The target is the excisionase of transposon Tn916, from Bacillota: MKREEIPVWRKYSLSIQEAAAYFGIGEKRLREFIAYGQDDDCFITIGSHIRIKREKFAERLDEMAVI

The starting design is an 85-residue minibinder: SNSSEYVSEEEADEIMKRMIEVYERLRKEASKKGKKEIKKILDKVMEKVLDALVEDPEYLKKHVKSTEGAEKIFKKMVEEEKANQ

In silico complex, binder last:
């Protein structure tokens, strides 16, 4: 399976667009998490692009829902 | 996992941490030297590392067991990418 055909739910990291769709949150809110969060363990910077670690960010969202 | 080509989330995170450390160091060095073409190659290699976590995780798992292993394989991928230019 080529990379662009890999299902989003199987990817290690997601683009902002993919993460917004996968997690059901707006891109603006997601960018706010990135800009104001001190939590760079969930994000990978490649040049000008930011990738979101799918499972790590899911864990972070679960923590926020419980609190 | 014992039934597929998966690496665990913990293994993938460790592999990626080591590869990111190499990537960031090399990219910083390229920036200090004004090597824009090298920075583009490094970015592309990093995207291929993300692909390999999904497409061939056992390869990365085998080679990225240490910082030295990570640097060796990342630099090999950089040289391969240069050859494809």
């Amino acid at each position: 399976m080529k990379r662009e055909e890999i299902p989003v739910w199987r990817k290690y990291s997601l683009s902002i667009q993919e993460a917004a769709a996968y997690f059901g949150i707006g891109e603006k809110r997601l960018r706010e998490f990135i800009a104001y969060g001190q939590d760079d363990d969930c994000f990978i910077t490649i040049g000008s692009h930011i990738r979101i670690k799918r499972e790590k960010f899911a864990e972070r969202l679960d923590e926020m829902a419980v609190i | 996992s014992n039934s597929s080509e998966y690496v665990s989330e913990e293994e993938a995170d460790e592999i990626m941490k080591r590869m990111i450390e190499v990537y960031e160091r090399l990219r910083k060095e390229a920036s200090k030297k004004g090597k824009k073409e090298i920075k583009k190659i490094l970015d592309k290699v990093m995207e291929k590392v993300l692909d390999a976590l999904v497409e061939d995780p056992e390869y990365l798992k085998k080679h990225v067991k240490s910082t030295e292993g990570a640097e060796k394989i990342f630099k090999k991928m950089v040289e391969e990418e240069k050859a494809n230019q």

The site centres on the target's Tyr12, in a loop, and its hydrophobic strand residues Ile44 and Ile46. Charged target residues, including Arg51, Lys53, Glu55 and Lys56, lie nearby, and two binder helices face this surface. Every structure here is computed rather than measured, as is every gain, loss or tie.

Each candidate is compared with the parent sequence, the best design up to that point. Target residues are identified as such, and all others belong to the binder.

Q: In helix 1, Ala12 touches target Tyr12 and Ile20 rests against target Ile44. Does mutating Ala12 to Lys and Ile20 to Phe weaken or strengthen the predicted grip?

A: It strengthens it, and this candidate becomes the parent sequence. Lys12 still meets target Tyr12, Phe20 reaches target Ile44 and Thr45, and Asp13 gains a salt bridge to target Lys53. The larger ring may cover the strand better, though neither mutation is tested alone.

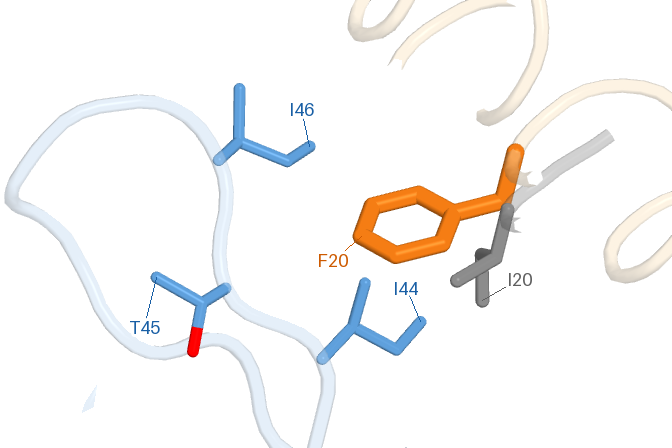
Ile20 to Phe beside target Ile44, Thr45 and Ile46, with the old side chain gray, the new one orange and target residues blue. Only one of the repeated predictions is pictured each time, with dashes for its possible hydrogen bonds; the discussion ignores those that don't recur across predictions.

Q: Tyr23 in helix 1 contacts target Ile46 and hydrogen-bonds to the backbone of target Gly47, while Leu53 in helix 2 touches target Tyr12. Would a candidate with Tyr23 to Ile and Leu53 to Trp beat the parent sequence?

A: Probably not; it is predicted to fall far short. No reliable binding arrangement emerges, so contacts cannot show which mutation is responsible.

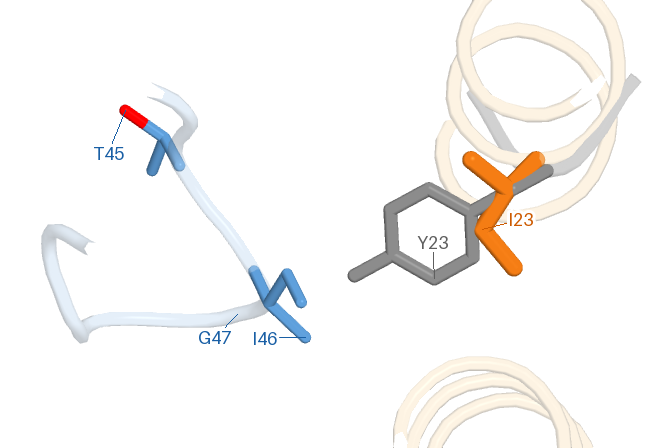
Tyr23 to Ile, overlaid on the parent's pose near target Ile46 and Gly47.

Q: Leu50 in helix 2 lies against target Tyr12. Is Leu50 to Lys predicted to strengthen or weaken binding?

A: To weaken it greatly. The binder can no longer be placed with confidence, probably because a charged group is costly to bury against this hydrophobic patch.

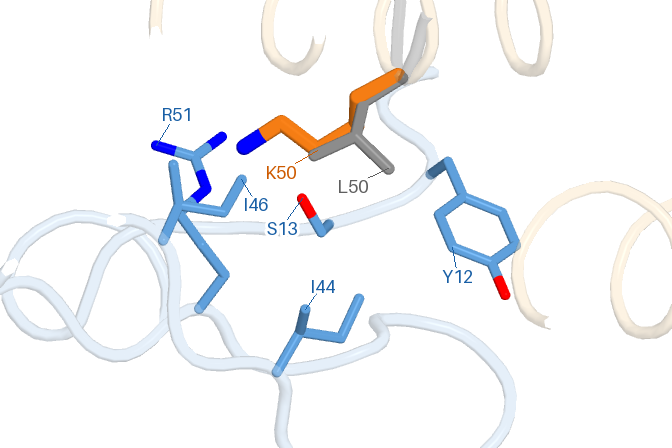
Leu50 to Lys, overlaid on the parent's pose near target Tyr12, Ile44 and Ile46.

Q: Tyr23 and helix 2's Glu47 both touch target Ile46, and Tyr23 also bonds to target Gly47. Is Tyr23 to His with Glu47 to Lys a downgrade?

A: Yes, a large predicted downgrade. Both new residues only graze target Ile46, and the hydrogen bond disappears. Lys47 may also be repelled by target Arg51, but the two mutations' effects cannot be separated.

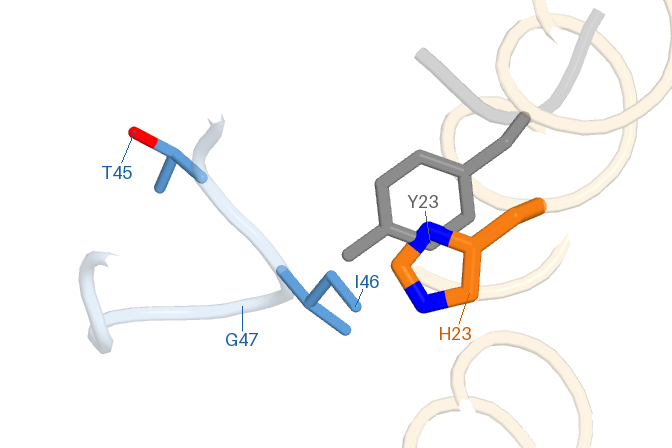
Tyr23 to His beside target Thr45, Ile46 and Gly47.

Q: In helix 1, Lys12 contacts target Tyr12 and Arg27 just brushes target Gly47. What is the verdict on Lys12 to Ile with Arg27 to Gln?

A: Very unfavourable; predicted binding drops sharply. The modelled complex is too uncertain to reveal why.

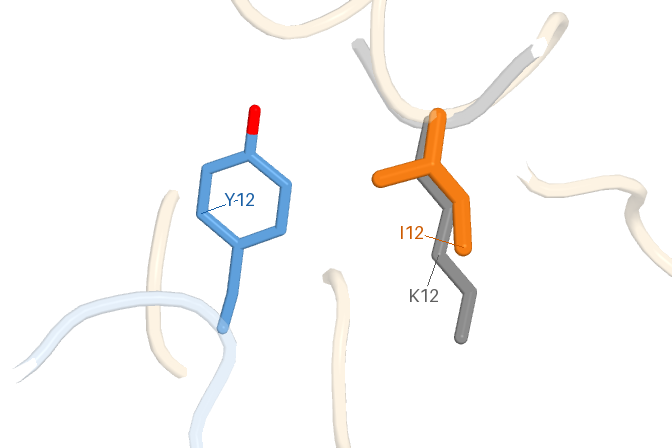
Lys12 to Ile, overlaid on the parent's pose beside target Tyr12.

Q: Leu50 has target Tyr12 as its packing partner. Would Leu50 to Phe bind better or worse than the parent sequence?

A: Better, by prediction, and the mutation is kept. Phe50 touches target Tyr12, Ser13, Ile44, Ile46 and Arg51, while Phe20 gains contact with target Ile46. The broad, nonpolar ring appears to fill the space between the target's loop and strands.

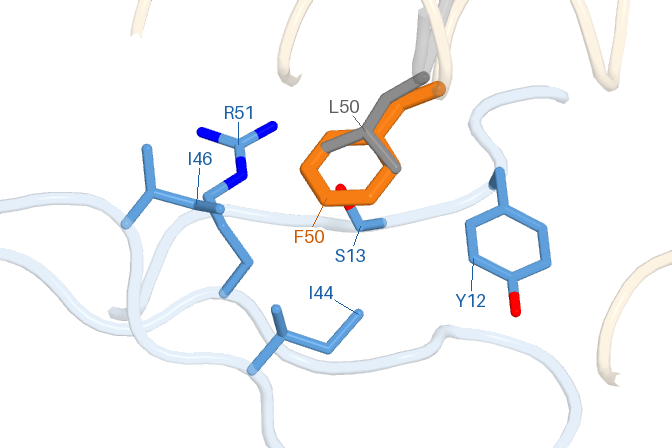
Leu50 to Phe among target Tyr12, Ser13, Ile44, Ile46 and Arg51.

Q: Glu9 in helix 1 sits against the similarly charged target Glu55. Glu47 now hydrogen-bonds to target His49 and forms a salt bridge with target Arg51. Do Glu9 to Ile and Glu47 to Met loosen or tighten the modelled grip?

A: They tighten it, and both enter the parent sequence. Ile9 lies against target Glu55 and Lys56, while Met47 stays against target Arg51 without the polar bonds. Relief of charge repulsion at position 9 is a plausible reason, although either mutation could contribute.

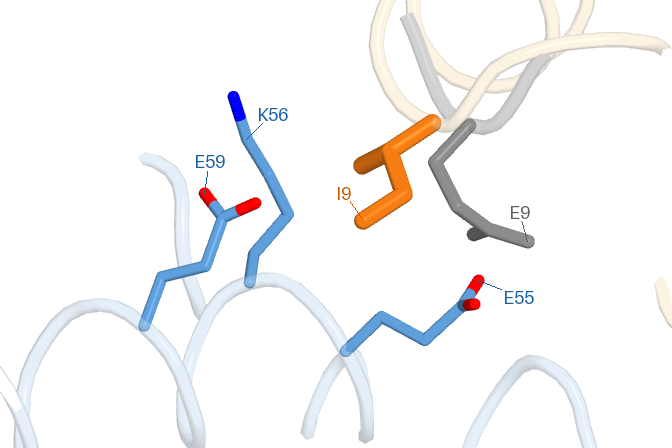
Glu9 to Ile near target Glu55, Lys56 and Glu59.

Q: Phe50 spans target Tyr12, Ser13, Ile44 and Ile46. If built, would Phe50 to Val outperform the parent sequence?

A: Probably not; its computed binding is far poorer. Val50 reaches only target Tyr12, and both Met16 and Phe20 lose target Ile44. Valine seems too short to fill the centre of the interface.

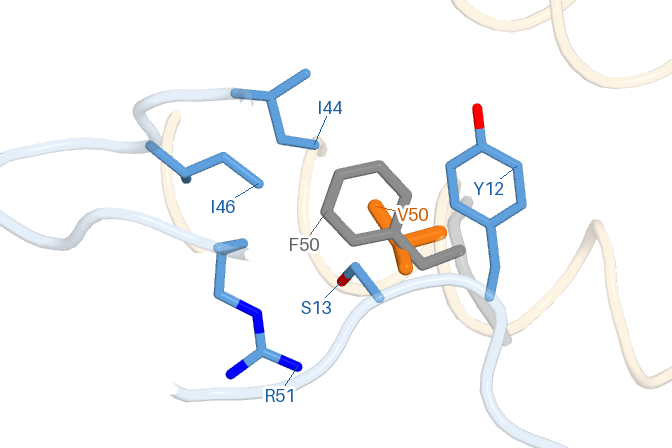
Phe50 to Val facing target Tyr12, Ile44 and Ile46.

Q: Ile9 contacts target Glu55 and Lys56, while Lys12 now only skims target Tyr12 and Glu55. Are Ile9 to Arg and Lys12 to Glu expected to strengthen or weaken binding?

A: To weaken it substantially. Arg9 finds no lasting partner, Glu12 hardly reaches target Tyr12, and Met16 loses target Ile44. Lost packing at position 9 may matter, as may a new negative charge near target Glu55.

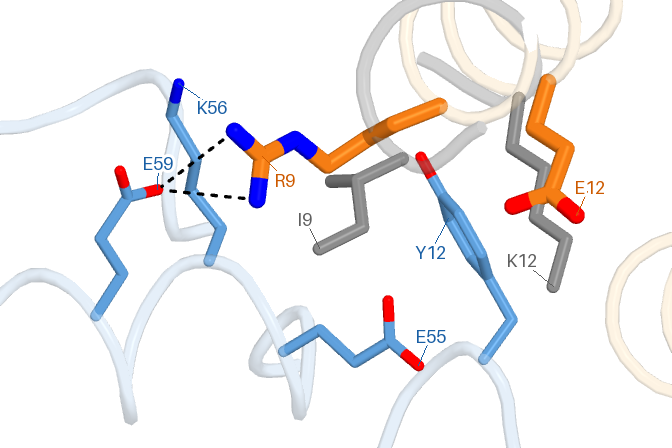
Ile9 to Arg and Lys12 to Glu near target Tyr12, Glu55 and Lys56.

Q: Neither Glu24 in helix 1 nor Lys48 in helix 2 consistently touches the target. Should Glu24 to Leu with Lys48 to Leu count as a downgrade?

A: No, it is predicted to be a lateral move, and the parent sequence stays. Leu24 has no stable contact and Leu48 merely brushes target Arg3, so the added hydrophobic surface probably finds little to cover.

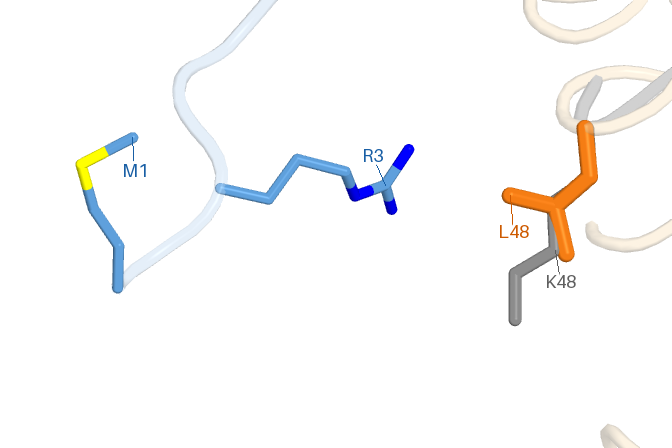
Lys48 to Leu near target Met1 and Arg3.

Q: In helix 2, Asp51 rests against target Ile6, while Lys48 has no regular partner. How should we judge Lys48 to Leu with Asp51 to Trp?

A: Strongly unfavourable for predicted binding, with no dependable placement of the binder. Since Leu48 is tolerated in the previous candidate, suspicion falls on tryptophan, which may be too bulky here.

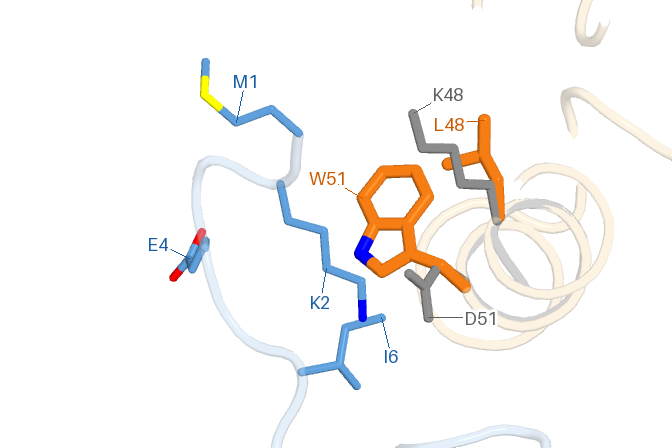
Asp51 to Trp and Lys48 to Leu, overlaid on the parent's pose near target Glu4 and Ile6.

Q: In helix 1, Met16 touches target Tyr12, Ile44 and Lys53, and Lys17 forms a salt bridge with target Asp41. Would Met16 to Ile with Lys17 to Glu bind better or worse?

A: Much worse, as modelled. Ile16 retains only target Tyr12, and the salt bridge at position 17 is gone. The branched side chain probably lacks methionine's reach, and glutamate cannot pair with an aspartate as lysine does.

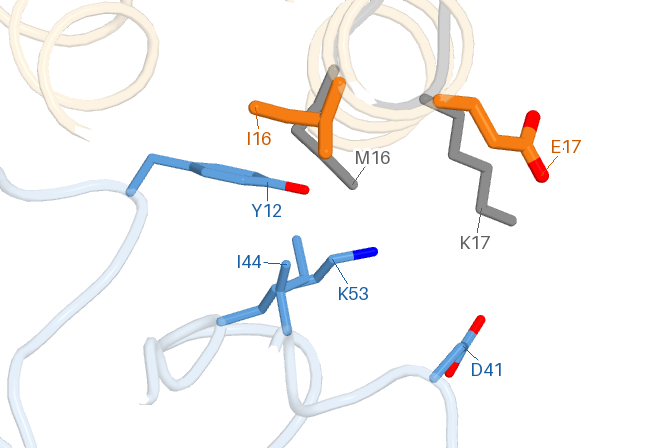
Met16 to Ile and Lys17 to Glu near target Tyr12, Asp41, Ile44 and Lys53.

Q: Ser66 sits in a loop with no persistent target contact. Does Ser66 to Thr weaken or strengthen the predicted grip?

A: Neither; it is essentially unchanged, and the mutation is not kept. Thr66 also stays off the target, which likely explains the tie.

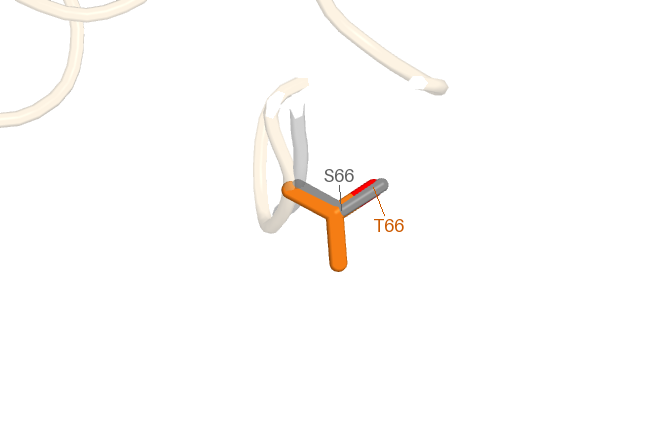
Ser66 to Thr, with no target residue close enough to draw.

Q: Arg27 lightly touches target Gly47, and Leu53 leans on target Tyr12. Would Arg27 to Leu with Leu53 to Tyr beat the parent sequence?

A: Probably not; it is predicted to trail far behind. Neither new residue holds a contact, and Met16 and Tyr23 lose contacts too. Together with the Trp53 candidate, this suggests that large rings fit poorly at position 53, though both candidates carry a second mutation.

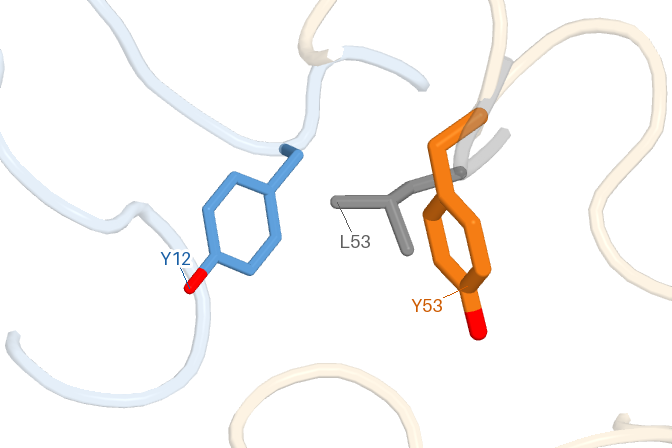
Leu53 to Tyr beside target Tyr12.

Q: Tyr23 meets target Ile46 and bonds to target Gly47, which Arg27 grazes. Are Tyr23 to Gly and Arg27 to Lys predicted to strengthen or weaken binding?

A: Neither; predicted binding stays about the same, and the parent sequence is retained. Gly23 loses the tyrosine's contacts, Lys27 still grazes target Gly47, and Met47 picks up target Ile46, perhaps compensating. Tyr23 thus appears dispensable, hinting that its partner mutations matter in the earlier losses.

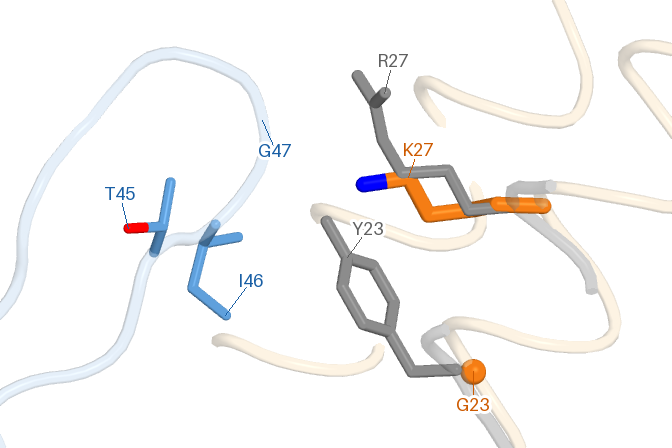
Tyr23 to Gly and Arg27 to Lys near target Ile46 and Gly47.

Q: Met47 lies along target Arg51, and Tyr23 engages target Ile46 and Gly47. Is Tyr23 to Met with Met47 to Asp a step down?

A: Yes, a steep one in the predictions. Met23 keeps target Ile46, but Phe20 loses it and Asp47 has no firm contact. Because position 23 can tolerate even glycine, the short, charged aspartate is the likelier cause.

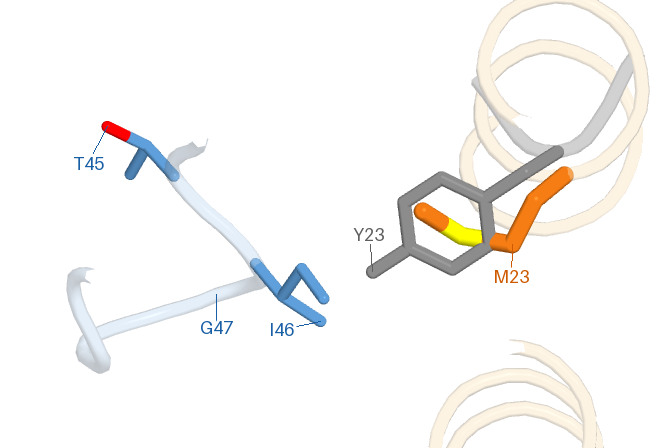
Tyr23 to Met beside target Thr45, Ile46 and Gly47.

Q: Met16 and Phe50 both contact target Tyr12 and Ile44, among other neighbours. What verdict do Met16 to Val and Phe50 to Tyr earn?

A: Very unfavourable; computed binding falls a long way. Tyr50 preserves the ring's contacts, whereas Val16 keeps only target Tyr12. Lost reach at position 16 would match the Ile16 candidate, though burying tyrosine's hydroxyl could also be costly.

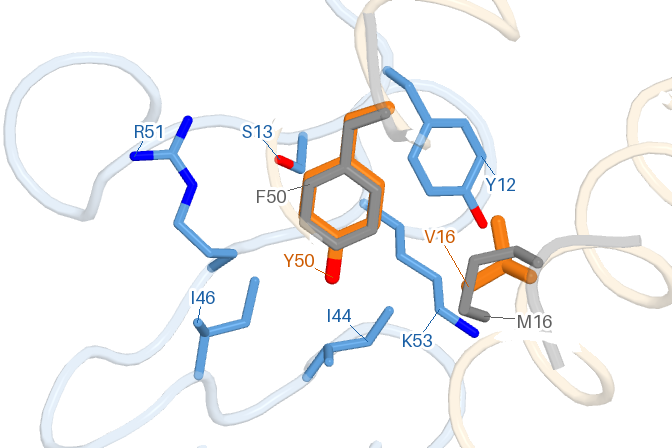
Phe50 to Tyr and Met16 to Val near target Tyr12, Ile44, Ile46 and Lys53.

Q: Met47 touches target Arg51, and Phe50 covers target Tyr12, Ser13, Ile44 and Ile46. Would reverting Met47 to Glu and Phe50 to Leu give better or worse binding?

A: Worse, by prediction. Glu47 forms a salt bridge with target Arg51, but Leu50 reaches only target Tyr12 and Ile46. The charge pair apparently cannot make up for the ring's wider packing.

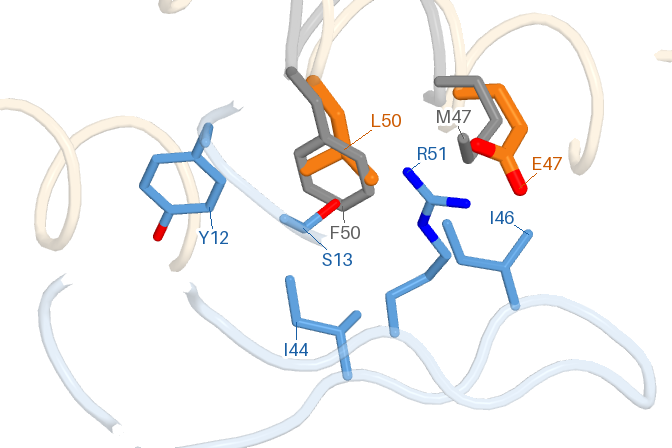
Phe50 to Leu and Met47 to Glu near target Tyr12, Ile46 and Arg51.

The best design overall carries Glu9 to Ile, Ala12 to Lys, Ile20 to Phe, Glu47 to Met and Leu50 to Phe. Its modelled interface is confident, and it is predicted to bind far better than the starting design.

Its sequence is: SNSSEYVSIEEKDEIMKRMFEVYERLRKEASKKGKKEIKKILDKVMMKVFDALVEDPEYLKKHVKSTEGAEKIFKKMVEEEKANQ

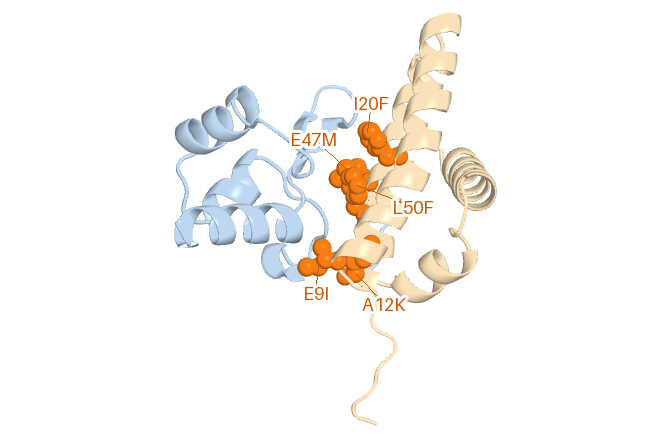
The final complex, with the target pale blue, the binder pale orange and the side chains that differ from the start as orange spheres.

Against this target, the predictions favor broad nonpolar coverage of its Tyr12, Ile44 and Ile46. The clearest evidence is at binder position 50, where single mutations put phenylalanine ahead of leucine and show heavy losses for valine and lysine. Paired mutations support, less directly, a long methionine at 16, phenylalanine at 20 and leucine at 53.

Around that core, the predictions favor an uncharged isoleucine at 9 beside target Glu55, methionine at 47 along target Arg51, and lysine at 17 opposite target Asp41, with lysine retained at 12. None of these is tested alone. Tyr23 appears replaceable despite its hydrogen bond, and mutations confined to positions off the interface bring no predicted gain.

Above all, the predictions argue against a positive charge or a small side chain at 50. More tentatively, they disfavor short branched residues at 16, lysine or aspartate at 47, and bulky rings at 51 or 53.